Designing a minibinder against a Bradyrhizobium DUF6894 protein

The target was a DUF6894 family protein from Bradyrhizobium sp. CCGB12, possibly a single domain of it: MARHERIRVPLDSREMAMPEPPAPLPVFPGMTFFHFDLYDGNEDHTDEDGNDLPDVPAARRLAIEALGQMIIDAGVKDQHGLKAVTVRDARGEVLRVSANIIVSTP

The starting binder was: SRELVRELVERVERRAARESNGPNKPFLNAVATRISLRPDASAEEIRAFLREILATQPPSRNLERAVAVVEEELDELEA

Every structure and every verdict on binding here came from prediction, and none from measurement.

The first step combined K25L, F27R and R34E in the binder, and predicted affinity decreased sharply. In the starting design, K25 had rested against the target's L38 and H45, F27 against its L62, E65, A66 and Q69, and R34 against its I72. The variant could not be placed reliably on the target, and no single substitution could be blamed. The starting design remained the parent sequence, meaning the best so far, on which the next step was built.

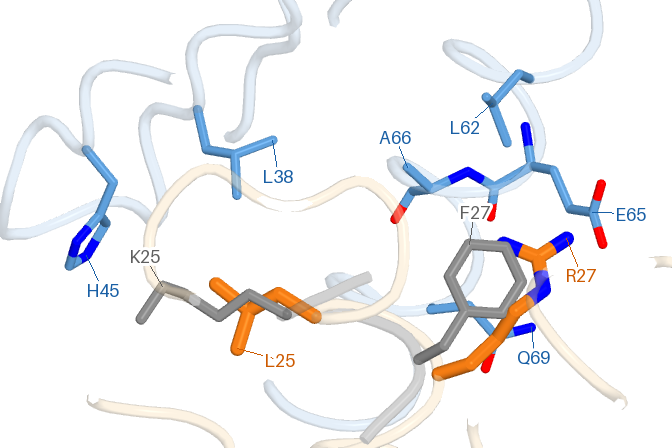
Binder substitutions F27R and K25L are overlaid on the parent's pose near target L38, H45, L62 and Q69, with old side chains gray, new ones orange and target residues blue. These views use one predicted model apiece and draw its polar contacts as dashes; the discussion ignores those that don't recur across predictions.

The second step, P23R, was predicted to weaken binding. The proline, in the binder's second helix, had touched the target's F36 and L62. Arginine kept L62 and made a hydrogen bond to target N51, but left F36. A polar contact was apparently poor payment for a hydrophobic one here, and the proline stayed.

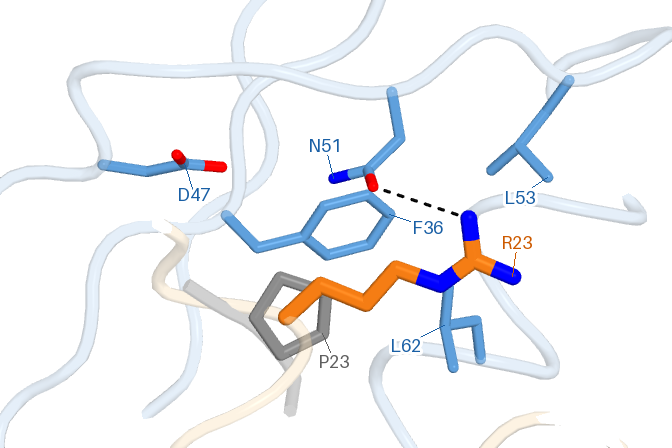
Binder P23R is shown with target F36, N51 and L62.

With S20T, in the loop just before that helix, computed binding went up. Serine had only grazed the target's D49. Threonine hydrogen-bonded to D49, lay against E48, and paired its backbone with the backbone of both. Next door, binder N21 gained hydrogen bonds to the target's G50 backbone and N51, although binder E19 came close to the like-charged D49. Threonine's branched side chain favors an extended backbone, which may have helped the two loops line up. T20 joined the parent sequence.

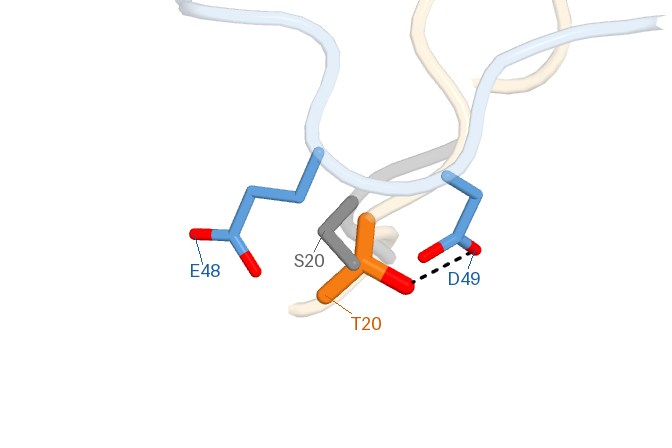
Binder S20T is shown with target E48 and D49.

Next came P26F, which was predicted to bind far more weakly. The proline had nestled among the target's L38, A66 and M70. No trustworthy complex emerged with phenylalanine, plausibly because its ring was too large for that space.

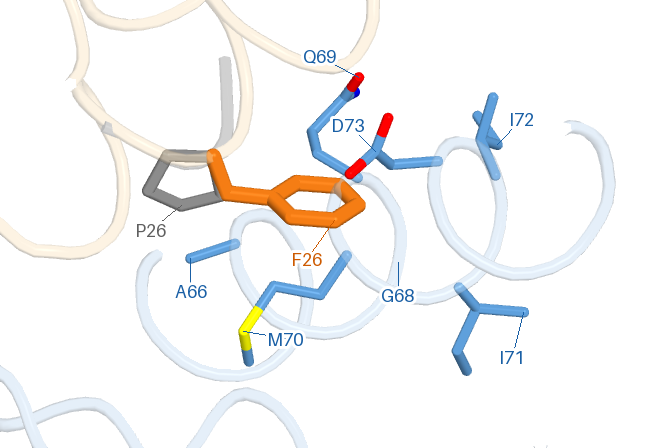
Binder P26F is overlaid on the parent's pose near target A66, Q69 and M70.

One residue along, F27S also underperformed badly in silico. The phenylalanine had covered L62, E65, A66 and Q69 on the target's helix, and the serine variant had no dependable binding position. A side chain so small presumably left that surface uncovered.

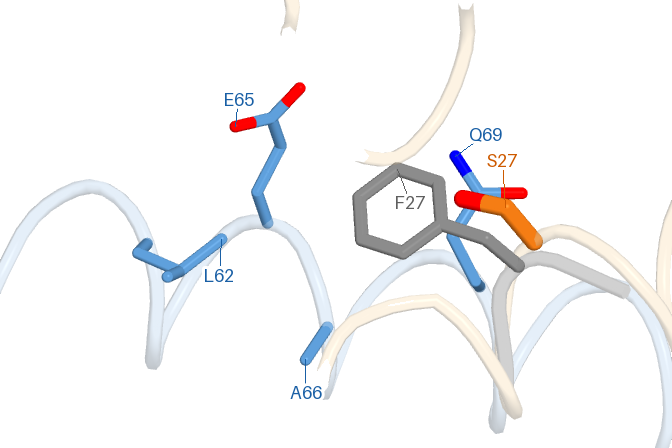
Binder F27S is overlaid on the parent's pose near target L62, E65, A66 and Q69.

The sixth step brought E13I, F27M and S60G together, and predicted affinity decreased. Position 13 gave up a faint contact with target K77. Methionine met only Q69, through packing and a backbone hydrogen bond, and glycine lost the hydrogen bond from binder S60 to target E65. Elsewhere, binder R14 gained a salt bridge to target D73 but approached the positive K77, while T20 lost its hold on target E48. The costs could not be separated, and none of these substitutions was kept.

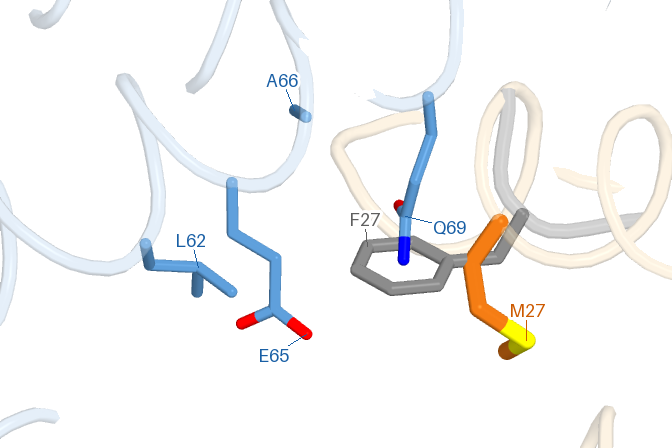
Binder F27M is shown with target L62, E65, A66 and Q69.

S60D, on its own, sent computed binding far down. This loop serine had been hydrogen-bonded to the target's E65, and with aspartate the complex could no longer be modelled with confidence. Repulsion between neighboring carboxylates was a likely cause.

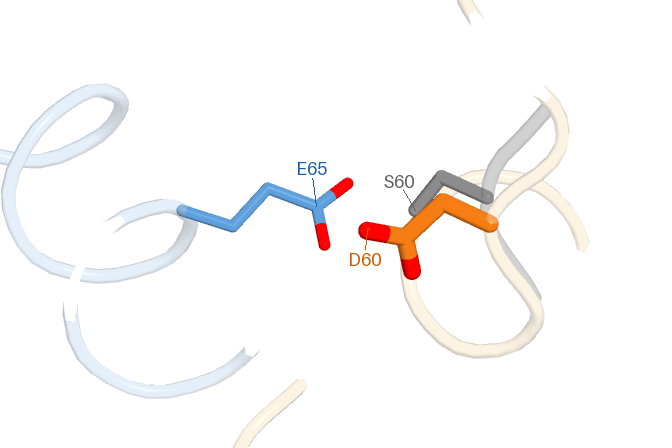
Binder S60D is overlaid on the parent's pose beside target E65.

The combination of P23F, K25S and F27N was predicted to weaken binding greatly. It replaced the binder residues lying on the target's F36 and L62, on its L38 and H45, and along its helix from L62 to Q69. No reliable arrangement was found. Losing the ring at 27 may have been enough, given F27S, so this said little about phenylalanine at 23.

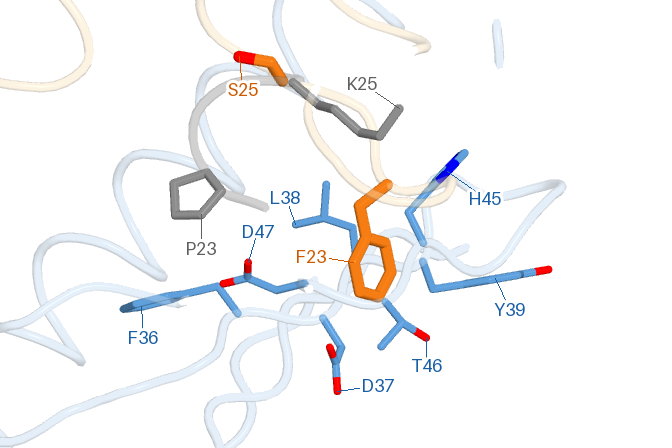
Binder P23F and K25S are overlaid on the parent's pose near target F36, L38, H45 and D47.

In the ninth step, K25D, predicted affinity again decreased steeply, and the binder's placement became uncertain. Lysine had laid its long side chain against the target's L38 and H45. Aspartate offered less reach and put a negative charge near a target loop rich in acidic residues, and either could have mattered.

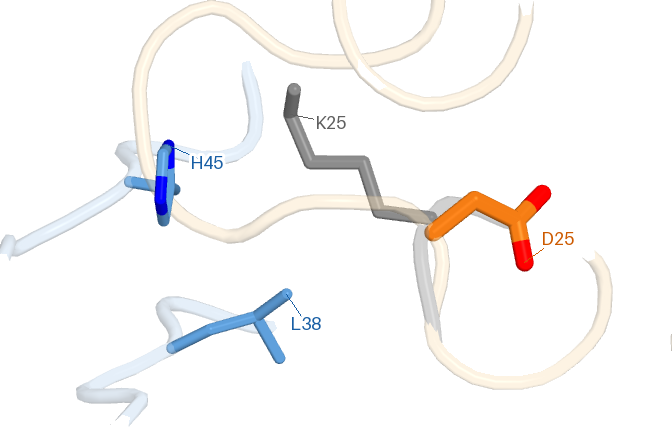
Binder K25D is overlaid on the parent's pose near target L38 and H45.

Back in the binder's loop, N21T underperformed the parent sequence in silico. Asparagine had packed against target D49, bonded to it through the backbone, and made hydrogen bonds to the G50 backbone and N51. Threonine was left with a hydrogen bond to D49, suggesting that the longer amide was needed to span this network. Added contact between binder N62 and target L62 did not compensate.

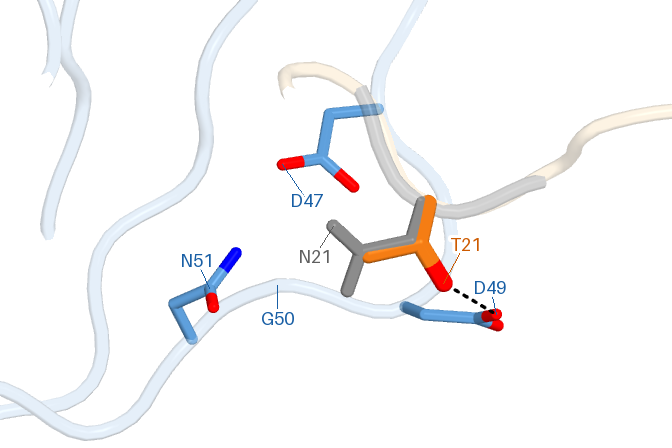
Binder N21T is shown with target D49, G50 and N51.

Q57Y left computed binding essentially unchanged, and it was not adopted. Neither side chain at this loop position made lasting contact with the target. Binder F27 lost touch with target A66, and binder S60 lost its hydrogen bond to target E65, so those contacts seemed dispensable.

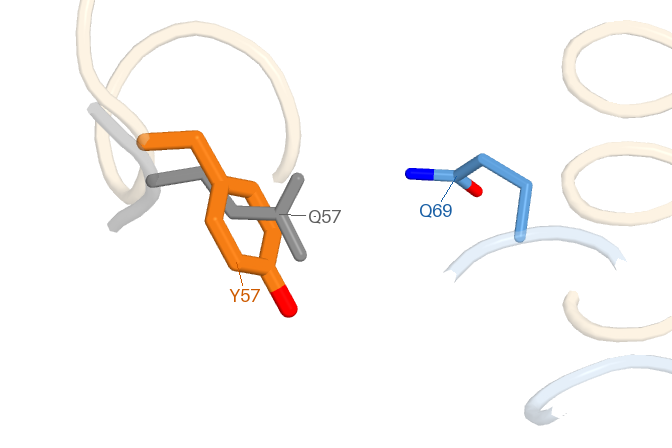
Binder Q57Y is shown with target Q69.

N62D, in the binder's fourth helix, was predicted to bind much more weakly, with no credible complex. The asparagine had merely brushed the target's L62, too little to explain so large an effect. Another negative charge in the vicinity of target E65 was one possible reason.

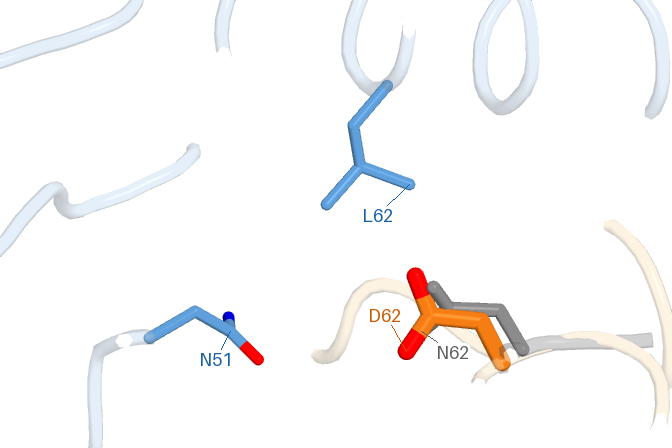
Binder N62D is overlaid on the parent's pose near target N51 and L62.

The thirteenth step, P23L, was predicted to strengthen binding. Leucine touched the same target residues as proline, F36 and L62, so no new partner accounted for the gain. It may have filled this hydrophobic patch more completely, while avoiding the charge that arginine had brought. L23 was carried forward alongside T20.

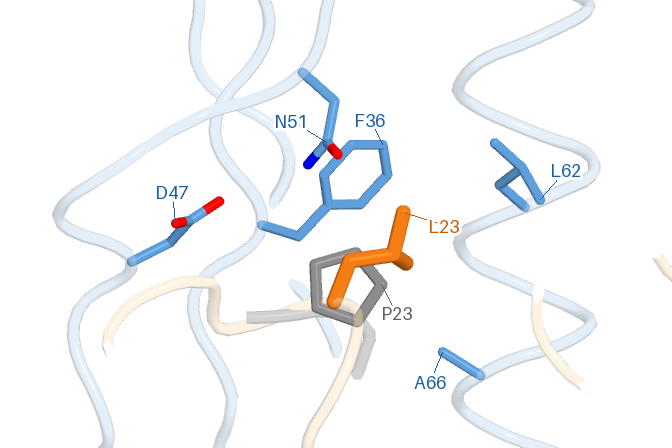
Binder P23L is shown with target F36, L62 and A66.

With R34E alone, computed binding went down a long way. Arginine had hydrogen-bonded to the target's Q69 and leaned on I72, whereas glutamate scarcely reached I72. The whole binder shifted, losing the backbone hydrogen bond from N21 to target D49 and the link from S60 to target E65. The arginine seemed to help hold the helix in position, and an acid was probably unwelcome near target D73.

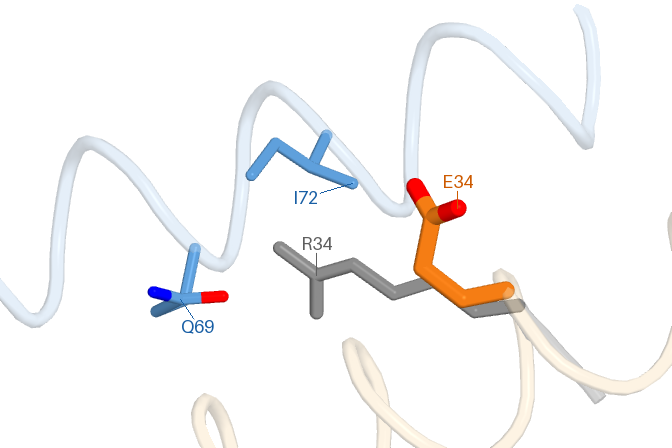
Binder R34E is shown with target Q69 and I72.

Then K25W, R34Q and S60T were made together, and predicted affinity decreased greatly. Tryptophan kept the target's L38 and H45 and also reached D40 and M70. But glutamine at 34 made no lasting contact, threonine at 60 traded the bond to target E65 for a glancing touch on L62, and binder P26 came away from target M70. Broader contact at one position did not rescue the set, though the individual effects remained unknown.

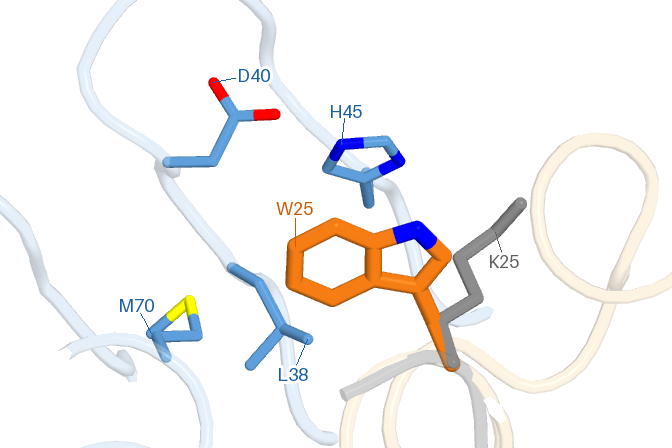
Binder K25W is shown with target L38, D40, H45 and M70.

K25R performed about as well as the parent sequence in silico. Arginine preserved the packing on target L38 and H45 and added a hydrogen bond to H45, with no evident benefit. Either long, positive side chain appeared to serve, and lysine stayed.

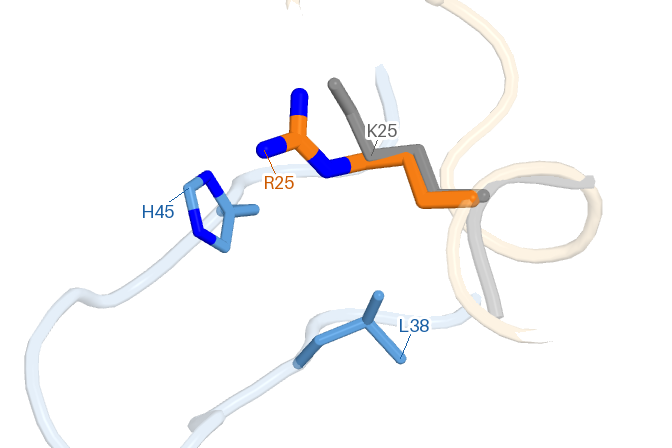
Binder K25R is shown with target L38 and H45.

The seventeenth step combined P26V, F27Y and N62P, and the variant was predicted to bind more tightly. Valine kept proline's contacts with the target's L38, A66 and M70 and added Q69. Tyrosine held on to Q69 but left E65 and A66, proline at 62 had no lasting target contact, and binder S60 lost its bond to target E65. Valine may have fitted where phenylalanine was too bulky, but no substitution could be credited alone. All three were kept.

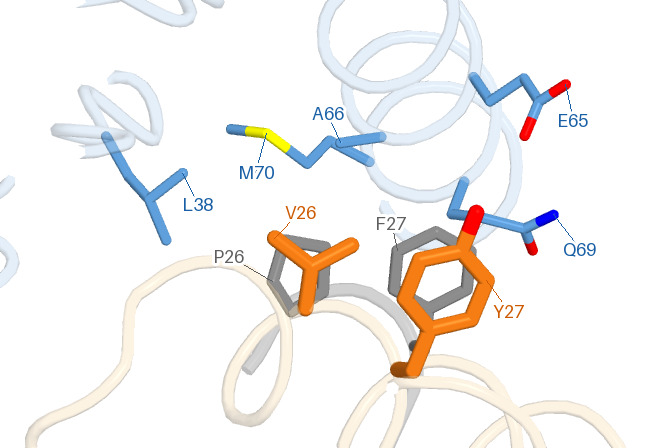
Binder P26V and F27Y are shown with target L38, A66, Q69 and M70.

That variant was the best overall. It carried S20T, P23L, P26V, F27Y and N62P, had a confidently modelled interface, and far outperformed the starting design in silico.

Its sequence was: SRELVRELVERVERRAARETNGLNKVYLNAVATRISLRPDASAEEIRAFLREILATQPPSRPLERAVAVVEEELDELEA

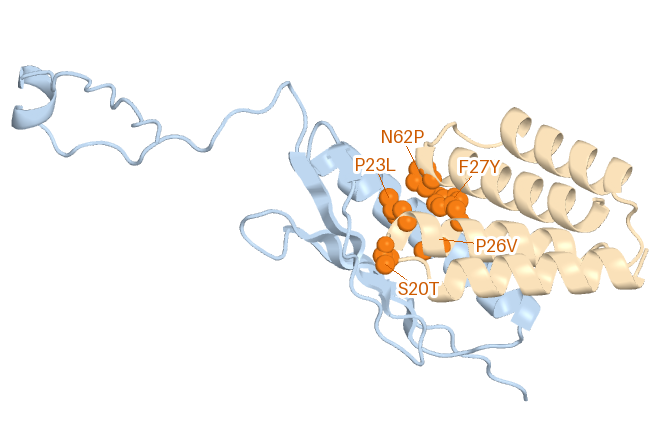
The final complex is shown with the target pale blue, the binder pale orange and side chains that differ from the start as orange spheres.

So what did this target want from a binder? The predictions favored a polar loop running into a helix with a hydrophobic face. In the loop, threonine at 20 and asparagine at 21 hydrogen-bonded along the target's E48 to N51, flanked by backbone bonds from binder E19 to target H45 and binder G22 to target D47. In the helix, they favored leucine at 23 for the target's F36 and L62, lysine or arginine at 25 for L38 and H45, a compact nonpolar residue at 26 for L38, A66 and M70, and an aromatic ring at 27 and arginine at 34 for Q69. Binder A30, T33 and L37 completed the interface on the target's Q69, D73 and V76, but were never varied.

The predictions disfavored threonine at binder position 21, arginine at 23, a bulky ring at 26 and a small polar residue at 27. Most consistently, against this acidic surface, they disfavored new negative charge: an acid at 25, 34, 60 or 62 was each time predicted to weaken binding severely.